Researcher: A binder for this site on a polyketide cyclase/dehydrase faces mixed chemistry: nonpolar side chains to cover, exposed loop backbone and a charged helix.

The target sequence is: MSSLHEVRHVSVSIARAPAEVYAFASNPENLPRWATGLAGTIANVGGAWIADSPAGRVTVRFVERNTLGVLDHEIVLASGATIHTPMRVVPNGSGSEVTLTLFRLEGVSDERFSEDARWVEKDLNALKRLLER

The starting design, a 92-residue minibinder, is: ESLLEQLRRAFRHVPRVFYAAVEEIERERDEAVARARMAELARSFLRYRGIPPELINLGSPGAYRALRDIMRGYMSGDRDRAERALERLAEQ

The two are predicted to dock like this:
């Protein structure tokens, strides 16, 4: 039985309608344009989305497309181990709020966890800039 | 730019996917399997960062220990441990 993990919710406001934000962010082909930690390539290979990463080739799996703003996805390592990334788009006035939930992994120092959160913030701001062009 | 300087630049910002992979390898009980997996992971990382992996004997036990110590130092905030380990990695 696991104890609770420390969590940070990192969010960004985007001046675009939720449907537009969802369509862009839910498309795996767009991940390399904004998500730090993936290479500049991703491809569909036999129905699976395969990306180059600092840890070698990984599989990217999104939750089924939906109308609830759910963008949860996971990165599957060659070993089969997974990194889960809960992510949501909700309305914010005429625009959108995008939130990513970051869980502190076992053994991670306070300094490293803060650095991870800053990387998430950087990624979400890149997503904002791409969508607001 | 020296190899050591290239390694310092490469390891300045280590993504979560790389850290997670290292943590998983450290759970491997077979030492030869752990070294092989770490060498393959390190080759991928160096290539991703634009450093030719052949500049380092990544299959050596010394490279395994150096990579482990780089990550343990980096994750714990022990910069001196990480720096000494980068120097050792550059010597492999």
């Amino acid at each position: 039985m696991s104890s609770l993990h420390e969590v940070r919710h990192v969010s960004v406001s985007i001046a675009r309608a939720p449907a537009e934000v969802y369509a862009f962010a839910s498309n795996p082909e767009n991940l390399p344009r904004w998500a730090t930690g993936l290479a500049g390539t991703i491809a569909n290979v036999g129905g699976a989305w395969i990306a180059d990463s600092p840890a070698g080739r990984v599989t990217v799996r999104f939750v089924e497309r939906n109308t609830l703003g759910v963008l949860d996805h996971e990165i599957v390592l060659a070993s089969g181990a997974t990194i889960h990334t809960p992510m949501r788009v909700v309305p914010n006035g005429s625009g959108s709020e995008v939130t990513l939930t970051l869980f502190r992994l076992e053994g991670v120092s306070d300094e490293r966890f803060s650095e991870d959160a800053r990387w998430v913030e950087k990624d979400l701001n890149a997503l904002k800039r791409l969508l607001e062009r | 730019e020296s190899l050591l300087e290239q390694l310092r630049r490469a390891f300045r910002h280590v993504p979560r996917v790389f850290y997670a992979a290292v943590e998983e390898i450290e759970r491997e009980r077979d030492e030869a399997v752990a070294r092989a997996r770490m060498a393959e992971l390190a080759r991928s990382f160096l290539r991703y960062r634009g450093i030719p992996p052949e500049l380092i004997n990544l299959g050596s036990p010394g490279a395994y220990r150096a990579l482990r110590d780089i990550m343990r130092g980096y994750m714990s905030g022990d910069r001196d441990r990480a720096e000494r380990a980068l120097e050792r990695l550059a010597e492999q």

Modeller: Every structure and outcome here is a computed view of the interface, not a laboratory measurement. Each round mutates the best binder so far, the parent sequence, and is compared with it.

Researcher: Binder Arg16 rests against target Leu102 and Asp116, while binder Arg29 has no lasting target contact. Any binding benefit from Arg16Val+Arg29Glu?

Modeller: No predicted benefit, no harm, so the parent sequence stays. Val16 only grazes target Ile83, Leu105 and Asp116, and Glu29 remains unengaged. The arginine's packing seems dispensable here.

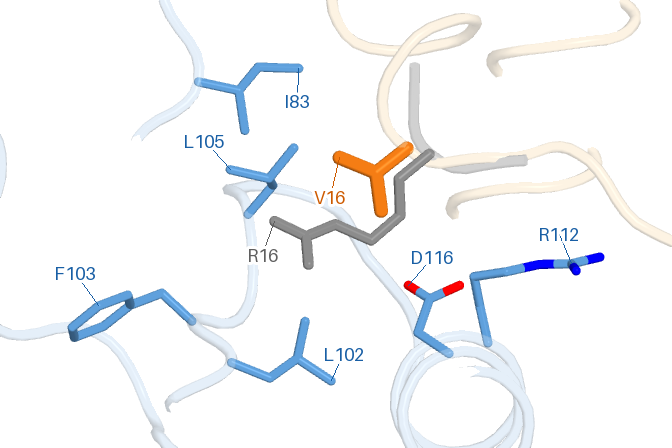
Arg16Val near target Leu102 and Asp116, with the old side chain gray, the new one orange and target residues blue. Each close-up shows one of several predicted models, with close polar atoms joined by dashes; a bond that most other predictions lack is treated as absent in the text.

Researcher: Binder Phe45 lies against target Pro54, and their backbones hydrogen-bond. Would you expect Phe45Ile to destabilise the complex?

Modeller: No, predicted stability stays about the same, and the mutation is dropped. Ile45 hardly reaches Pro54, but new contacts, including binder Ser44 on that proline, may compensate.

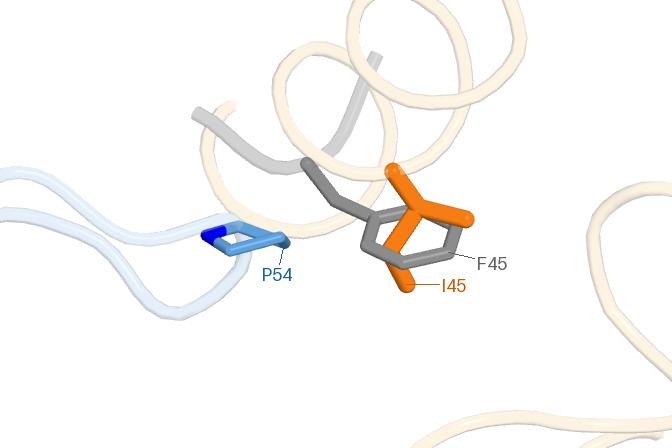
Phe45Ile beside target Pro54.

Researcher: Binder Val17 touches target Pro54, Ala55 and Ile83, and binder Tyr48 touches target Ala39, Ser53 and Pro54. How does Val17Tyr+Tyr48Trp alter recognition?

Modeller: Predicted recognition improves, and both join the parent sequence. Tyr17 meets target Ile75 and Ile83, and Trp48 meets target Pro54 and Trp119. Larger side chains may bury more nonpolar surface, though neither can be credited alone.

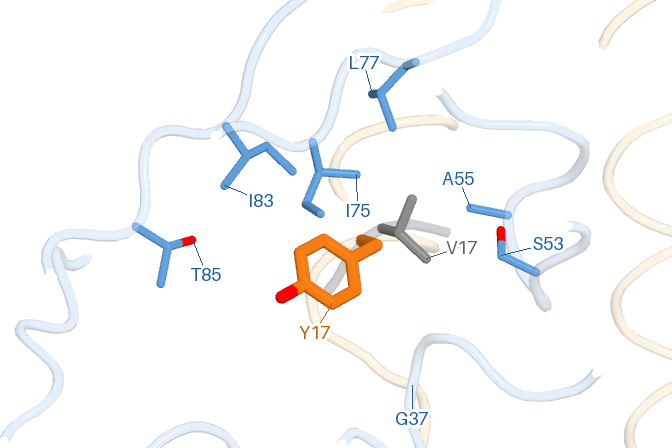
Val17Tyr near target Ala55, Ile75 and Ile83.

Researcher: Is Trp48Arg, replacing that ring against target Pro54 and Trp119, favourable or unfavourable for binding?

Modeller: Unfavourable, as modelled, so tryptophan stays. Arg48 contacts only target Ser53. A flexible, charged chain probably covers the proline less well than a broad ring.

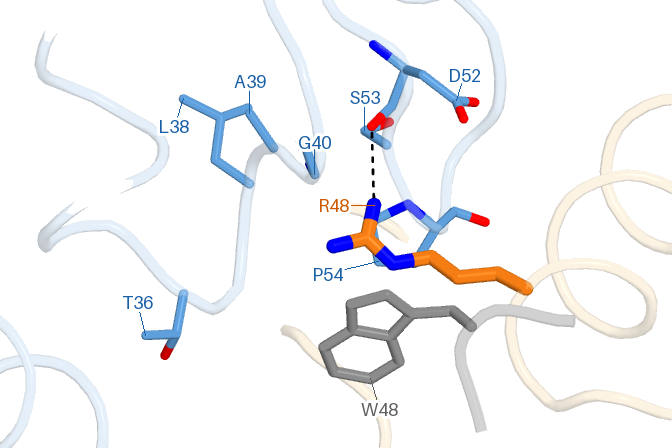
Trp48Arg near target Ser53 and Pro54.

Researcher: Binder Phe18 only brushes target Pro54 and Ala55. Any binding benefit from Phe18Val?

Modeller: Yes, a predicted benefit, and it is carried forward. Val18 settles against both residues, and binder Phe45 gains a backbone hydrogen bond with target Pro54. The smaller side chain may let this loop sit closer.

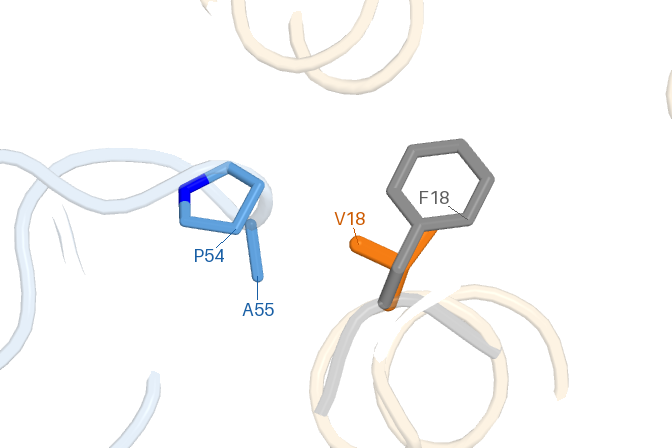
Phe18Val beside target Pro54 and Ala55.

Researcher: Binder Tyr17 now contacts target Gly37, Leu38, Ile75 and Ile83. Would Tyr17Val destabilise the complex?

Modeller: No, computed stability is similar, and the parent sequence keeps tyrosine. Val17 finds target Pro54, Ala55, Leu77 and Ile83, apparently an equivalent nonpolar seat. This hints that Trp48 drives the earlier paired gain.

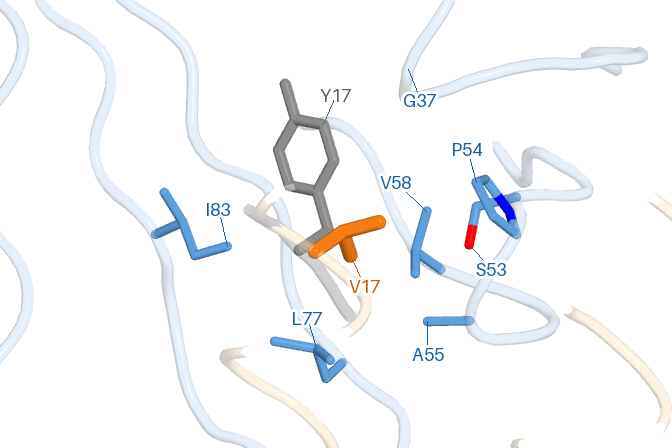
Tyr17Val near target Pro54, Ala55, Leu77 and Ile83.

Researcher: With binder Tyr17 in that same spot and binder Phe45 bonded to the backbone of target Pro54, how does Tyr17Phe+Phe45Val alter recognition?

Modeller: Predicted recognition is essentially unchanged, so neither is kept. Phe17 contacts target Ser53, Pro54, Ala55, Ile75 and Leu77. Val45 touches Pro54 and retains the backbone bond, which apparently needs no aromatic ring.

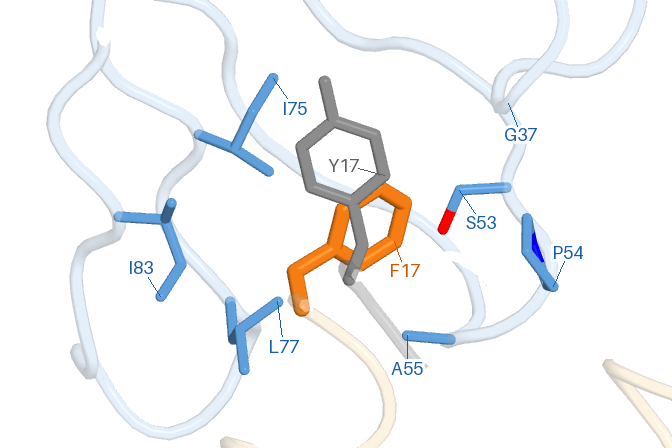
Tyr17Phe near target Pro54, Ile75 and Leu77.

Researcher: Binder Glu23 scarcely reaches target Glu106. Is Glu23Leu favourable or unfavourable?

Modeller: Favourable for predicted binding, and it enters the parent sequence. Leu23 leans on Glu106, while binder Tyr19 gains a hydrogen bond to that residue's backbone and contact with target Val108. Removing a negative charge near another plausibly eases repulsion.

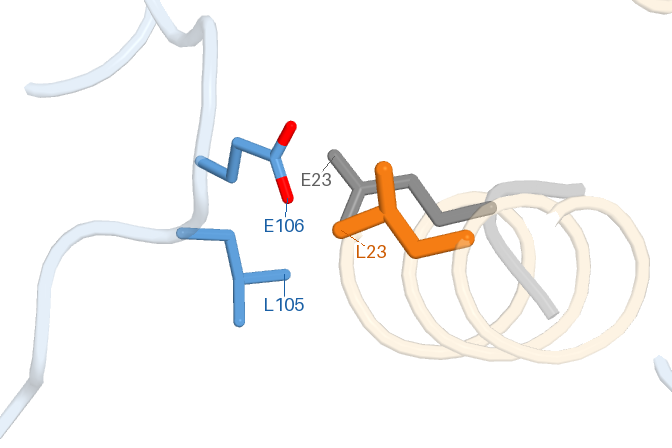
Glu23Leu beside target Leu105 and Glu106.

Researcher: Binder Tyr17 now hydrogen-bonds to the backbone of target Gly37 and Leu38, and touches Leu38, Pro54 and Ala55. Any benefit from Tyr17Val in this setting?

Modeller: Neither benefit nor harm is predicted, so tyrosine remains. Val17 loses those bonds but keeps the packing and adds target Ile83, suggesting that nonpolar contact suffices.

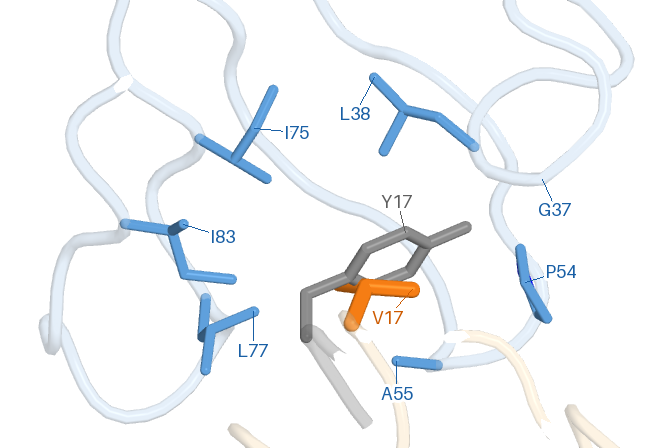
Tyr17Val near target Gly37, Leu38 and Ile83.

Researcher: Binder Met75 touches target Arg112 and hydrogen-bonds through its backbone to target Ser109. Would you expect Met75Tyr to destabilise the complex?

Modeller: No, modelled stability holds level, and methionine stays. Tyr75 preserves those interactions, reaches target Val108 and hydrogen-bonds to target Asp116. The contacts don't explain why these additions bring no gain.

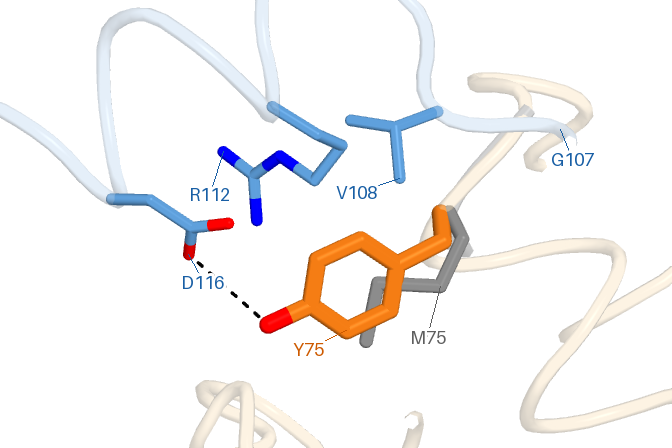
Met75Tyr near target Val108, Arg112 and Asp116.

Researcher: Binder Ser44 skims target Pro54, Ala55 and Gly56, while binder Trp48 now covers target Gly40, Ser53 and Pro54. How does Ser44Phe+Trp48Tyr alter recognition?

Modeller: Predicted recognition worsens, and both are discarded. Phe44 meets target Gly56. Tyr48 hydrogen-bonds to the backbone of target Thr36 and keeps Ser53 and Pro54, but loses Gly40. Either the smaller ring at 48 or the bulk at 44 could be responsible.

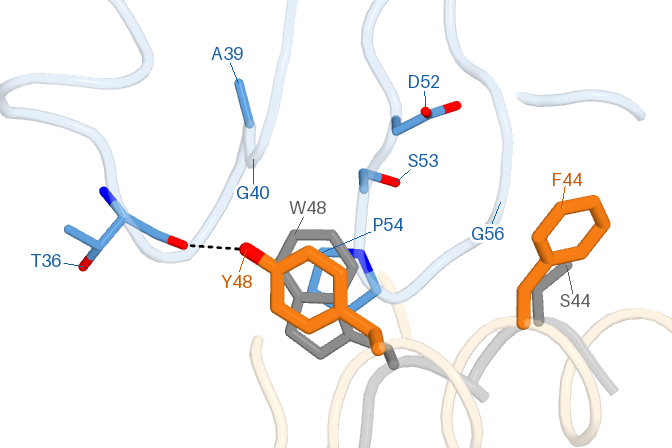
Ser44Phe+Trp48Tyr near target Thr36, Gly40, Pro54 and Gly56.

Researcher: Binder Val18 sits against target Pro54 and Ala55, and binder Ala20 against target Ile83. Is Val18Leu+Ala20Leu favourable or unfavourable?

Modeller: Strongly unfavourable in the prediction, so the parent sequence stands. The leucines keep those contacts and Leu20 adds target Leu105, but binder Tyr19 loses its bond to target Glu106. Extra bulk at either position may displace the helix.

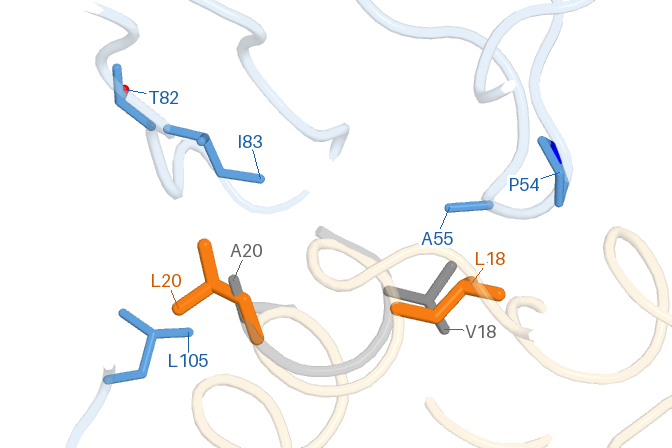
Val18Leu+Ala20Leu near target Pro54, Ala55, Ile83 and Leu105.

Researcher: Binder Tyr19 touches target Leu105 and Val108, besides bonding to the Glu106 backbone. Any binding benefit from Tyr19Asn?

Modeller: None is predicted, nor any harm, and it is not adopted. Asn19 merely grazes target Leu105 and Arg112. New packing elsewhere, including binder Ala20 on target Leu105, may offset the lost ring.

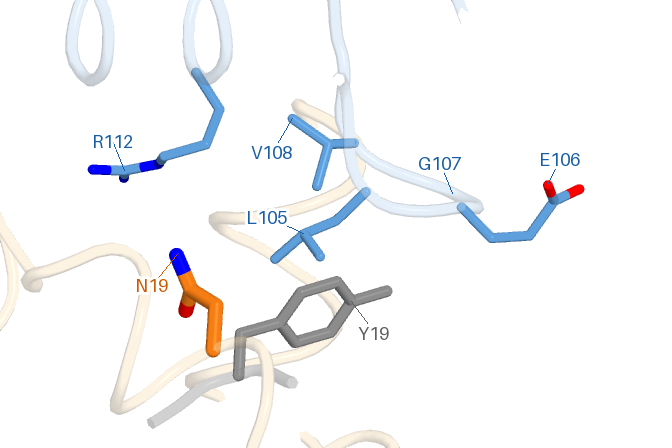
Tyr19Asn near target Leu105, Glu106 and Val108.

Researcher: Would Trp48Leu, replacing the ring over target Gly40, Ser53 and Pro54, destabilise the complex?

Modeller: Yes, the complex is predicted to be greatly destabilised, so tryptophan stays. Leu48 keeps Ser53 and Pro54 but loses Gly40, and binder Arg27 loses its salt bridge to target Glu106. Hydrophobicity alone seems insufficient without tryptophan's broad, flat face.

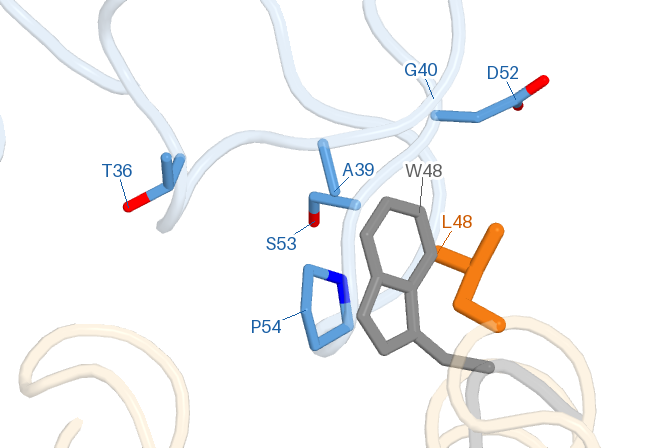
Trp48Leu near target Gly40, Ser53 and Pro54.

Researcher: Binder Leu41 contacts target Ala55, and binder Ser76 brushes target Gly107 and Ser109. How does Leu41Phe+Ser76His alter recognition?

Modeller: Modelled recognition worsens sharply, and neither is kept. Both new residues retain the same partners, but binder Val18 loses target Ala55. Crowding there is possible, though the pair leaves the cause unresolved.

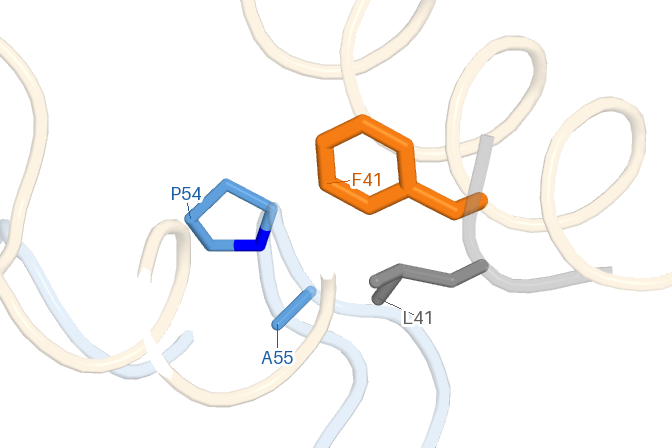
Leu41Phe beside target Pro54 and Ala55.

Researcher: Binder Tyr17 still bonds to target Gly37 and Leu38, and binder Tyr19 engages target Leu105, Glu106 and Val108. Is Tyr17Val+Tyr19Gln favourable or unfavourable?

Modeller: Favourable for computed binding, giving a new parent sequence. Val17 contacts target Leu38, Pro54, Ala55 and Ile83. Gln19 keeps target Leu105 and hydrogen-bonds to target Asp116. Tyr17Val alone is neutral in the same parent, which points to glutamine, at least alongside valine. It may reach a partner that the shorter asparagine cannot.

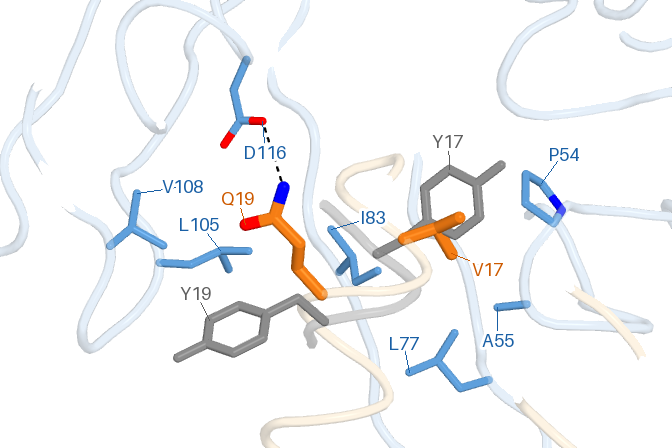
Tyr17Val+Tyr19Gln near target Pro54, Ile83, Leu105 and Asp116.

Researcher: Binder Arg12 grazes target Arg112, and binder Phe45 has its backbone bond to target Pro54. Any benefit from Arg12Trp+Phe45Trp?

Modeller: None. It's a predicted liability and is dropped. Trp12 bonds through its backbone to target Arg112, and Trp45 keeps the Pro54 bond. However, binder Arg16 and Gln19 lose target Leu105, and binder Val17 loses target Leu38. One or both bulky rings may shift the binder.

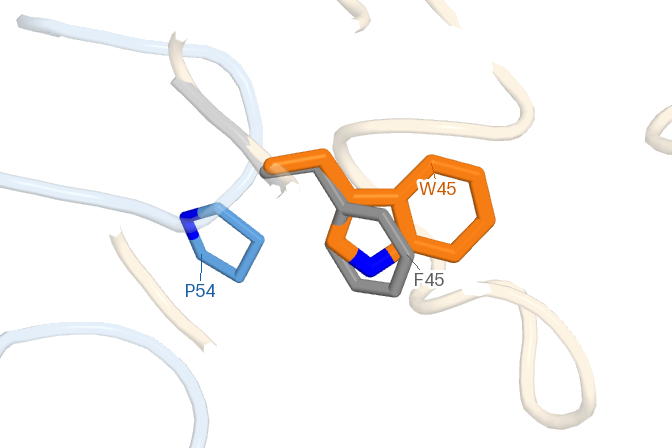
Phe45Trp beside target Pro54.

Researcher: Binder Leu41 still rests on target Ala55. Would Leu41Phe alone destabilise the complex?

Modeller: Yes, destabilisation is predicted, so leucine stays. Phe41 only skims target Pro54 and Ala55, and binder Leu23 loses target Leu105. The rigid ring probably fits poorly, which may also contribute to the result with Ser76His.

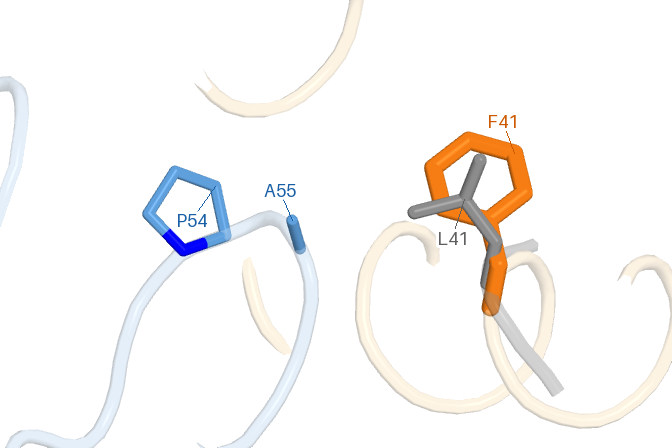
Leu41Phe near target Pro54 and Ala55.

Researcher: Binder Val17 nestles among target Leu38, Pro54, Ala55 and Ile83. How does Val17Met alter recognition?

Modeller: Predicted recognition is about the same, and valine remains. Met17 contacts target Ser53, Ala55, Ile75, Leu77 and Ile83, so this patch seems to accept several shapes.

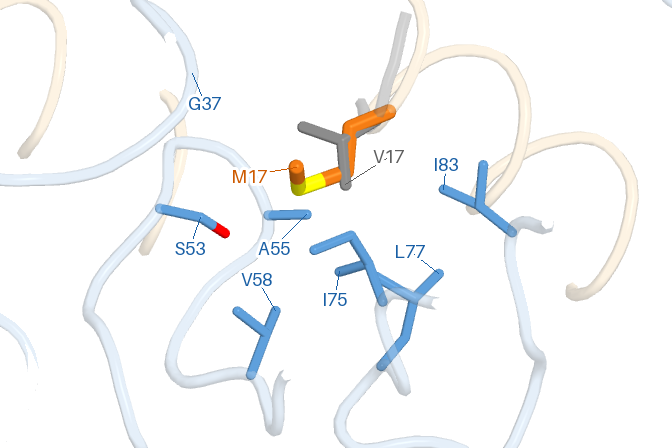
Val17Met near target Ala55, Ile75, Leu77 and Ile83.

Researcher: Which design ranks best overall?

Modeller: The one carrying Phe18Val+Tyr19Gln+Glu23Leu+Tyr48Trp. It ranks far above the start, with a confidently predicted interface.

Its sequence is: ESLLEQLRRAFRHVPRVVQAAVLEIERERDEAVARARMAELARSFLRWRGIPPELINLGSPGAYRALRDIMRGYMSGDRDRAERALERLAEQ

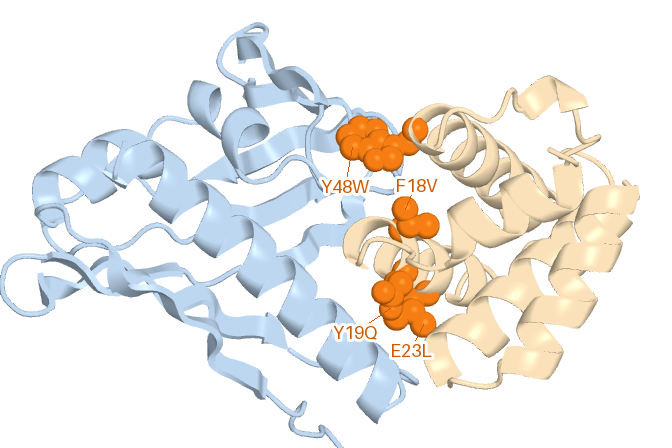
The whole final complex, with the target pale blue, the binder pale orange and side chains that differ from the start as orange spheres.

Researcher: What does this target want from a binder?

Modeller: The predictions favour a close nonpolar fit around target Pro54 and Ala55: a broad tryptophan at binder position 48, a compact valine at 18 and leucine at 41. Binder position 45 supplies a backbone hydrogen bond, while 17 bridges towards target Ile83 and tolerates valine, methionine, phenylalanine or tyrosine.

Around target Leu105, they favour leucine over glutamate at binder position 23, and a glutamine at 19 that reaches target Asp116. Binder Arg16, Tyr74 and Met75 add packing and hydrogen bonds, while binder Arg27 and Arg79 form salt bridges with target Glu106 and Glu111, respectively.

In the binder, the predictions argue against leucine or arginine at 48 and phenylalanine at 18 or 41. They also disfavour Val18Leu+Ala20Leu, Ser44Phe+Trp48Tyr and Arg12Trp+Phe45Trp as pairs. Matching the local shape appears to matter more than adding bulk or contacts.